Engineer: The target is the ribonuclease P protein component from Actinomycetes: MLPARHRMRRAADFERAVRRGARGGRGSLVVHVADDPVEGGTPLVGLVVSKAVGNAVVRNRVKRRLRAVVSHRIDQLPSGGRLVVRALPGSGEAGSAELARDFEGAFATARRRLARTGRSTRHVPGCAAGAADVHGAETSDARPGQ

The starting minibinder is: SLEEVGRRLIRAFQAYFDADDAGEPRAELDAHWSTLARSDRILKEDGSPRAREHLRQFEEFARNFEENQ

Predicted structure:
Amino acid sequence: MLPARHRMRRAADFERAVRRGARGGRGSLVVHVADDPVEGGTPLVGLVVSKAVGNAVVRNRVKRRLRAVVSHRIDQLPSGGRLVVRALPGSGEAGSAELARDFEGAFATARRRLARTGRSTRHVPGCAAGAADVHGAETSDARPGQ
Amino acid sequence: SLEEVGRRLIRAFQAYFDADDAGEPRAELDAHWSTLARSDRILKEDGSPRAREHLRQFEEFARNFEENQ
């Protein structure tokens, strides 16, 4: 169960995660994550379930399952973290274990992209930044600055 | 009117994600988000009891993504 204090409700918080954050996807889930290490604060989670997932009953069931998945991982959010989990078609047929794996993969990807987008120009020790050109494929998929 | 702005906020929120699900171009997504952000800003800058009520209605709409009792 996701406590009310962690539930995202304000448009500004959705904007921070969705428009300014990093995106990762796996299976039927897309995850957007942003942080604010200066401001910090209580992590917030928003859930968005596409209309294509199903009717209201199906969508509410998916939301409930996703709230459970995220509540077990709330401690993994960065300081001042803003997380939006988007459920796509197919999530209505996914069990909680599958959603958990999809969330973990999508979240890990989003966090890697967030760290590189926010820190790629600041203080990478030496040319580890040359960072092997970050194996372009992953970076090109991220397409930052969009 | 503030009522129209409040309805636009909720509709733009849904429209953004519906368009993204349908694979619409990024420009379409940006337009929906701009509408959402502008509507939210108008209500917040207005600050009247009616504007605050419309913001609460959006927050209740977002809360309906919570589990049922």

How does it sit on the target?

Analyst: All structures and outcomes here are predictions, with no experiment behind them. On the binder's first helix, Phe13, Tyr16 and Phe17 cover target Phe14, Val18 and Val48, while Asp20 pairs with target Arg86. On the second, Trp33 lies against target Phe14, Glu15 and Arg19, and Asp30 pairs with that arginine. The third helix meets target Arg9, Arg10 and Ala11, and the tail reaches target Arg7, Lys63 and Arg67.

Engineer: Call the best design at each step the parent. How does E59K affect the favourability of binding?

Analyst: It is predicted to go down. Binder Glu59, on the third helix, touches target Arg9 and forms a salt bridge with Arg10. The lysine variant has no reliable placement, plausibly because a positive charge now faces those arginines.

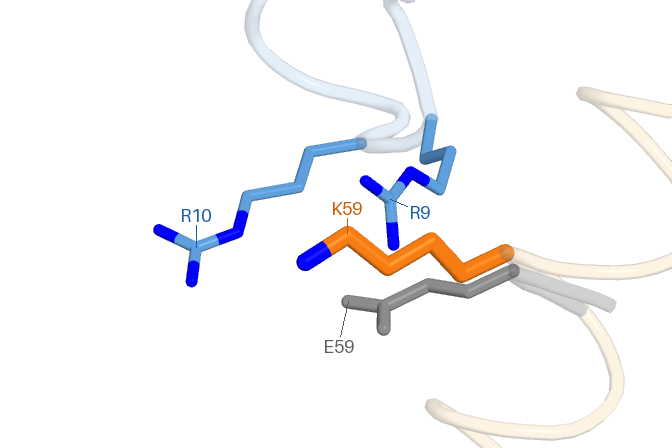
E59K overlaid on the parent's pose, with the old side chain gray, the new one orange, and target Arg9 and Arg10 blue. Only one of the repeated predictions is pictured each time, with dashes for its possible hydrogen bonds; the discussion ignores those that don't recur across predictions.

Engineer: Does D20A leave affinity intact?

Analyst: No, predicted affinity drops. Binder Asp20 offers target Arg86 both packing and an opposite charge, and with alanine the pose is uncertain. A methyl group may be too small to maintain the contact.

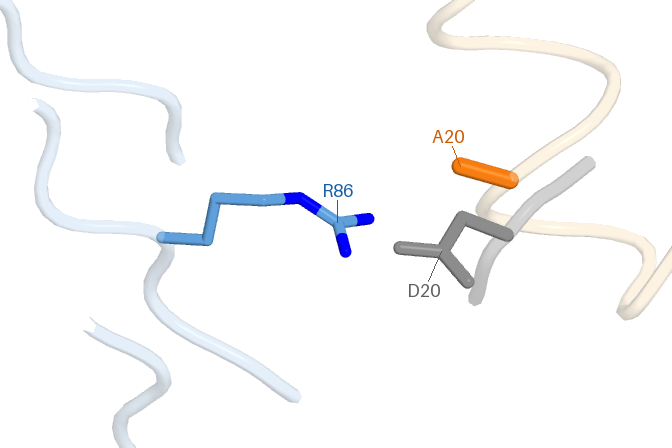
D20A beside target Arg86.

Engineer: Does F17E help, hurt or make no difference?

Analyst: It hurts predicted binding. Binder Phe17 rests against target Val18, Val48 and Arg86. Glutamate yields no dependable pose, probably because burying a charge beside the valines is costly.

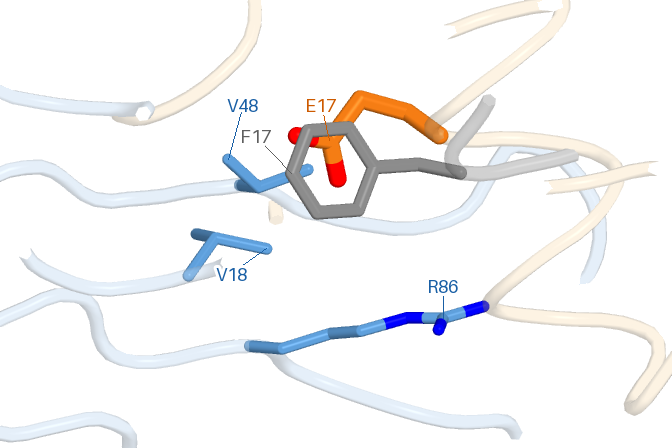
F17E overlaid on the parent's pose, with target Val18, Val48 and Arg86.

Engineer: Is the D30W version a better binder than the parent?

Analyst: No, they are predicted to be on par, so the parent stays. Binder position 30 trades its salt bridge to target Arg19 for packing against Arg19 and Gly136. Binder Ser34 gains a hydrogen bond to that arginine, while Leu36 and Phe58 pick up target Ala11 and Arg10 respectively. These gains may offset the lost pairing.

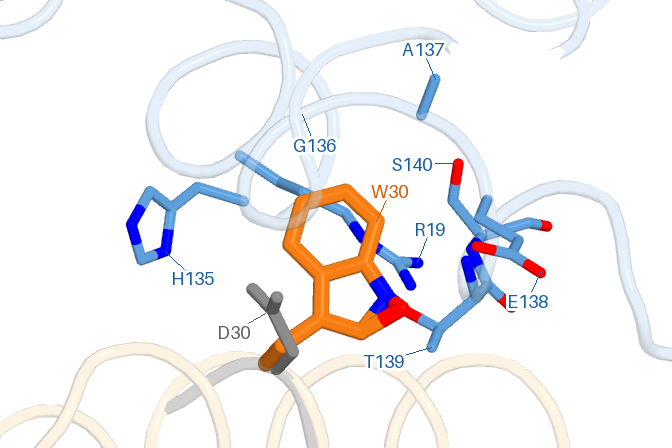
D30W with the parent overlaid on the new pose, near target Arg19 and His135 through Ser140.

Engineer: What consequence does D20L have for binding?

Analyst: Predicted binding becomes far stronger, and this variant becomes the parent. Binder Leu20 gives up the salt bridge but still lies against target Arg86 and adds a backbone hydrogen bond with it. Binder Phe17 also reaches target Phe14. Given the alanine result, this site seems to reward enough nonpolar bulk to cover the arginine's hydrocarbon stem.

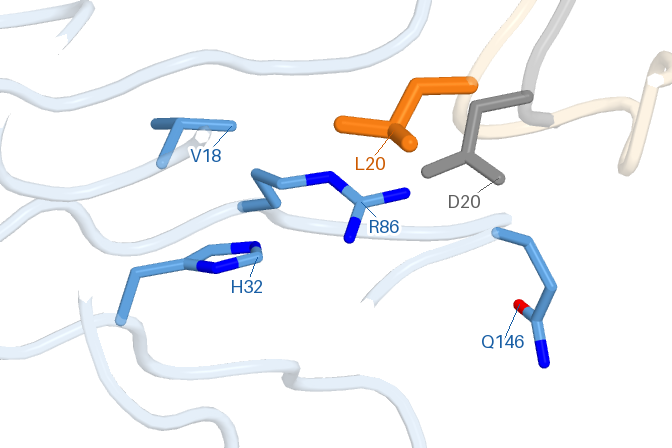
D20L among target Val18, His32, Arg86 and Gln146.

Engineer: Would the L20W variant outcompete this parent?

Analyst: No, it is expected to lose by a wide margin. Leucine's fit against target Arg86 gives way to an uncertain pose. The rigid indole is presumably too large, which suggests a preference for medium size.

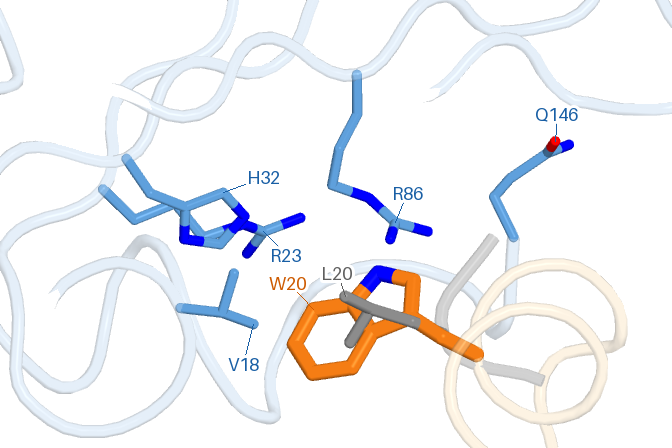
L20W among target Val18, Arg23, His32, Arg86 and Gln146.

Engineer: What happens to the favourability of binding with F58D?

Analyst: It falls steeply in the prediction. Binder Phe58, on the third helix, covers target Ala11, whereas the aspartate variant cannot be placed with confidence. A short, charged group is probably a poor partner for that nonpolar spot.

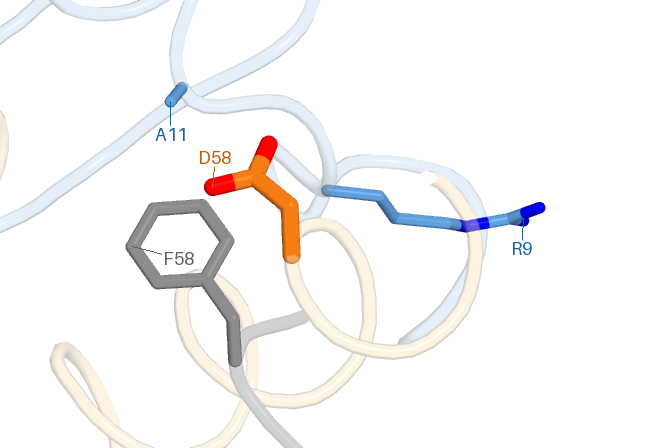
F58D near target Arg9 and Ala11.

Engineer: Does affinity survive F58E intact?

Analyst: No, computed affinity drops sharply. The ring over target Ala11 is again gone, and no trustworthy pose emerges. A longer acid apparently cannot replace it either, even with target Arg9 nearby.

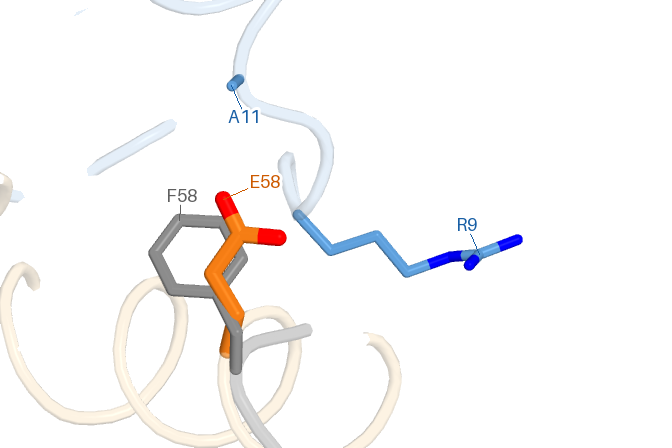
F58E overlaid on the parent's pose, with target Arg9 and Ala11.

Engineer: How would you rate L29V?

Analyst: It hurts predicted binding badly. Binder Leu29, on the second helix, only grazes target Arg19, and valine makes no lasting contact. Hydrogen bonds from binder Leu20 to target Arg86 and from binder Asp21 to target Ser50 disappear. Valine is shorter and less suited to helices, so it may disturb how the binder's helices sit together.

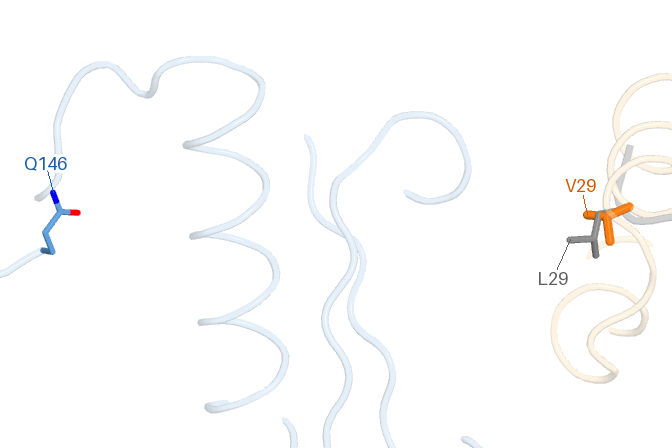
L29V with target Gln146.

Engineer: Does F17I make a better binder than the parent?

Analyst: No, a far poorer one is predicted. Binder Phe17 now spans target Phe14, Val18 and Val48, and isoleucine leaves the pose unresolved. With glutamate also unfavourable, the patch seems to need the ring's shape and reach as well as its nonpolar character.

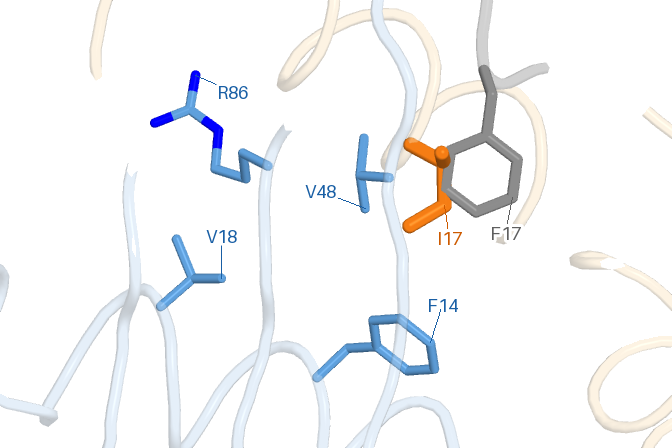
F17I among target Phe14, Val18, Val48 and Arg86.

Engineer: What does E66G do to binding?

Analyst: Modelled binding becomes stronger, and the substitution joins D20L in the parent. Beforehand, Glu66 in the binder's tail touches target Lys63 and pairs with target Arg67; glycine holds no steady contact. Binder Arg63 exchanges its closeness to target Arg7 for closeness to Arg9, and binder Leu20 loses its backbone hydrogen bond. These contacts do not explain the gain, though glycine may let the tail settle more comfortably.

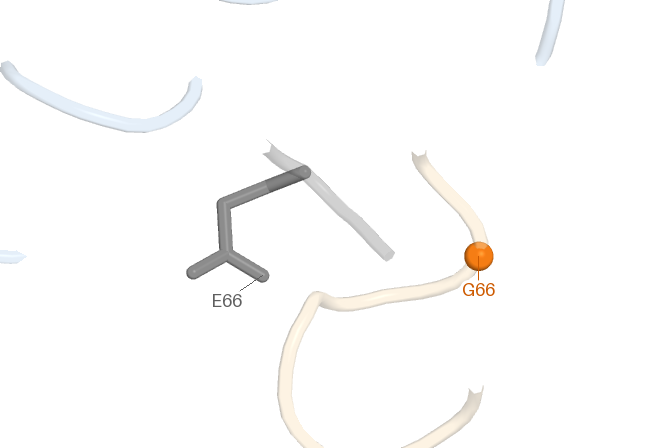
E66G with the parent overlaid on the new pose and no target residue close enough to draw.

Engineer: Would D40M beat the parent in competition for the target?

Analyst: No, it is predicted to lose heavily. At this second-helix position, aspartate and methionine both just brush target Ala11. Binder Ala62 loses contact with target Phe14, while binder Gly66 gains a backbone hydrogen bond with target Leu47. That suggests a shifted fit, but leaves the size of the loss unexplained.

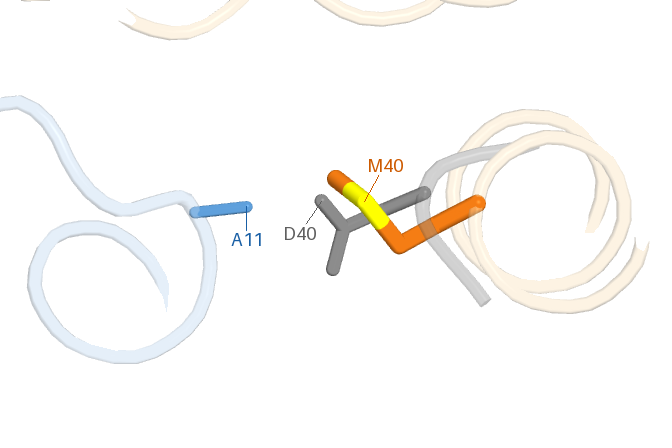
D40M near target Ala11.

Engineer: How does R63A change the favourability of binding?

Analyst: It is predicted to go up, and the substitution is carried forward. Binder Arg63, on the third helix, lies against target Arg7 and Arg9, close to the latter's positive charge. Alanine keeps the Arg9 contact, and binder Phe65 gains contact with target Lys63. Relief from repulsion probably outweighs the loss of a salt bridge between binder Glu59 and target Arg9.

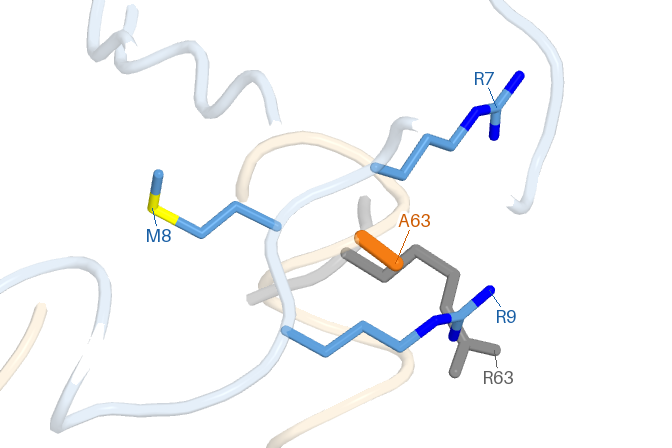
R63A beside target Arg7, Met8 and Arg9.

Engineer: Is affinity preserved with F65M?

Analyst: Yes, predicted affinity is about the same, and the parent stays. Phe65 in the binder's tail touches target Arg7, Gly46, Leu47, Lys63 and Arg67. Methionine touches target Leu47, Val48 and Lys63 and keeps the backbone hydrogen bond to Lys63, while binder Glu67 picks up target Asn60. A flexible nonpolar chain appears to serve as well as the ring.

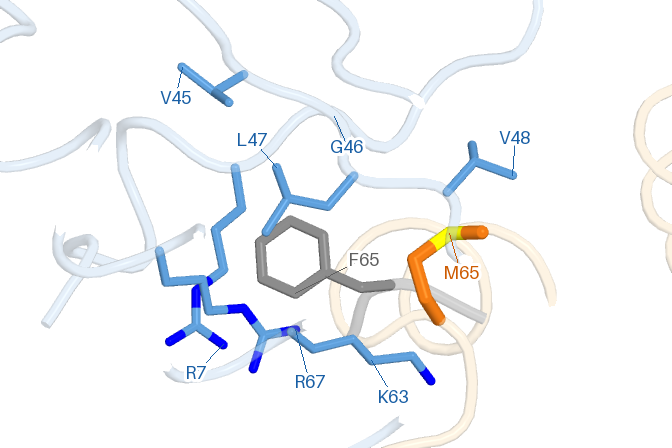
F65M among target Arg7, Val45 through Val48, Lys63 and Arg67.

Engineer: Is A51G helpful, harmful or neutral?

Analyst: Neutral in the prediction, so alanine stays. Neither residue at this third-helix position makes a persistent target contact, which may be why the change matters little.

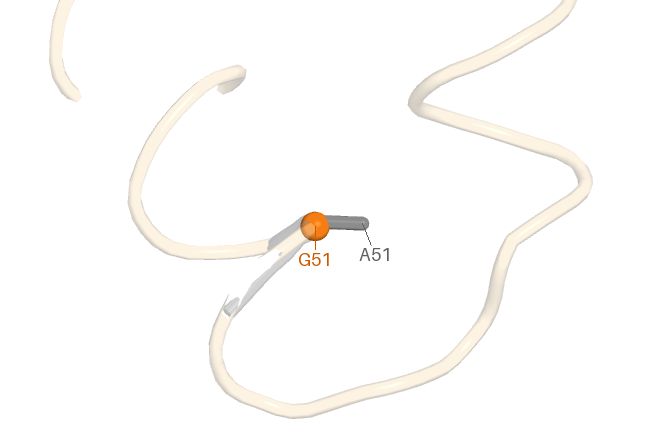
A51G, with no target residue close enough to draw.

Engineer: Does the D30K version bind better than the parent?

Analyst: No, it is predicted to bind more poorly. Binder Asp30 forms a salt bridge with target Arg19, which lysine hardly reaches, and binder Tyr16 loses its hydrogen bond to that arginine. Unlike tryptophan, lysine seems to offer little packing in return, and it brings a like charge.

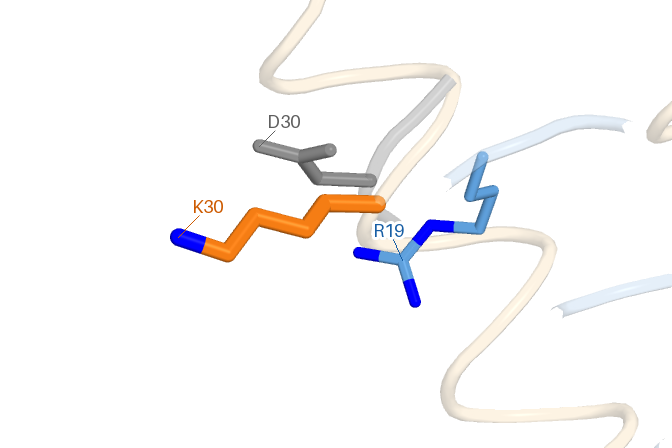
D30K beside target Arg19.

Engineer: What effect does F58H have on binding?

Analyst: Computed binding becomes much weaker. Phenylalanine sits against target Ala11, whereas histidine only skims Ala11 and Arg9. Elsewhere, binder Asp21 and Glu67 gain polar contacts, but Asp21 leaves target Leu88, and binder Phe65 trades target Arg7 and Leu47 for Val48. Together with the acids, this suggests that position 58 needs a large nonpolar surface.

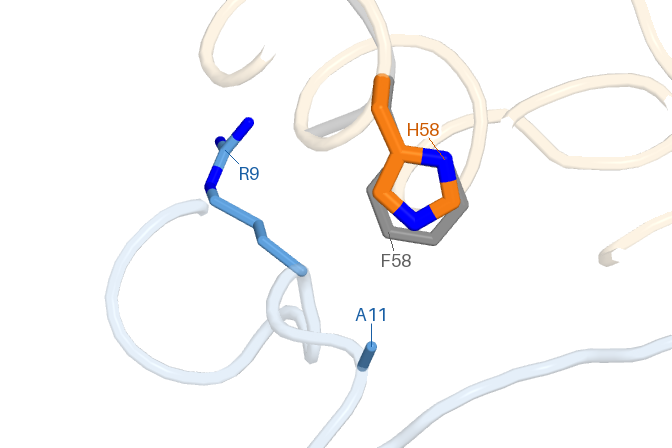
F58H near target Arg9 and Ala11.

Engineer: Would the W33N variant outcompete the parent?

Analyst: No, it is expected to fall far behind. Binder Trp33 spreads across target Phe14, Glu15 and Arg19, while asparagine scarcely reaches the latter two. Binder Tyr16 also loses target Arg19, and binder Phe65 loses target Arg7, although binder Leu36 gains target Ala11. The broad indole probably both covers this target helix and supports neighbouring contacts.

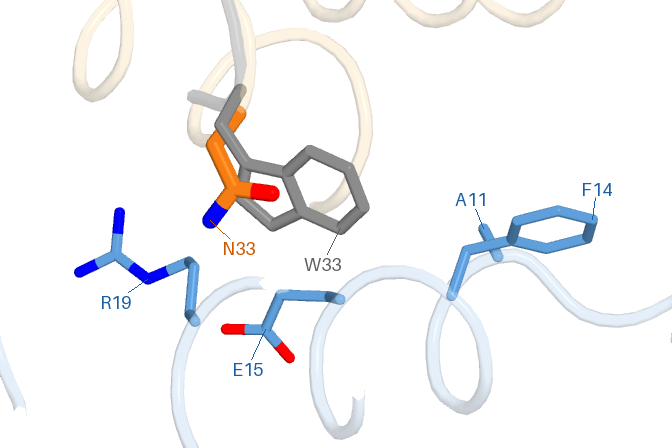
W33N among target Ala11, Phe14, Glu15 and Arg19.

Engineer: Which design is best overall?

Analyst: D20L+E66G+R63A has a confidently modelled interface and is predicted to bind far better than the start. Its sequence is: SLEEVGRRLIRAFQAYFDALDAGEPRAELDAHWSTLARSDRILKEDGSPRAREHLRQFEEFAANFGENQ

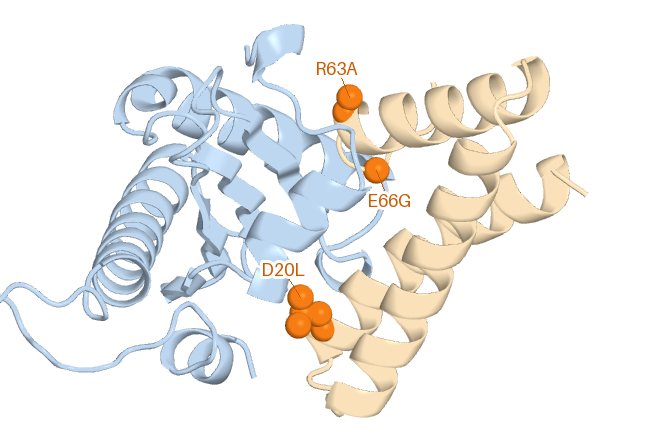
The whole final complex, with the target pale blue, the binder pale orange and side chains that differ from the start as orange spheres.

Engineer: What does this target want from a binder?

Analyst: The predictions favour large aromatic side chains at binder Phe17, Trp33 and Phe58, covering the target's Ala11, Phe14 and Val18 face. Every smaller or more polar replacement tried there fares worse. At binder position 20, they favour medium-sized leucine against target Arg86 over aspartate, alanine or tryptophan. Binder position 65 accepts phenylalanine or methionine.

Around the target's arginines, they favour avoiding positive charge on the binder: glutamate at 59, alanine at 63, and aspartate or tryptophan at 30. A salt bridge is not always the best option, since leucine at 20 and glycine at 66 each improve on one. They also favour keeping binder Leu29 and Asp40, where the substitutions tried are costly despite little direct contact with the target.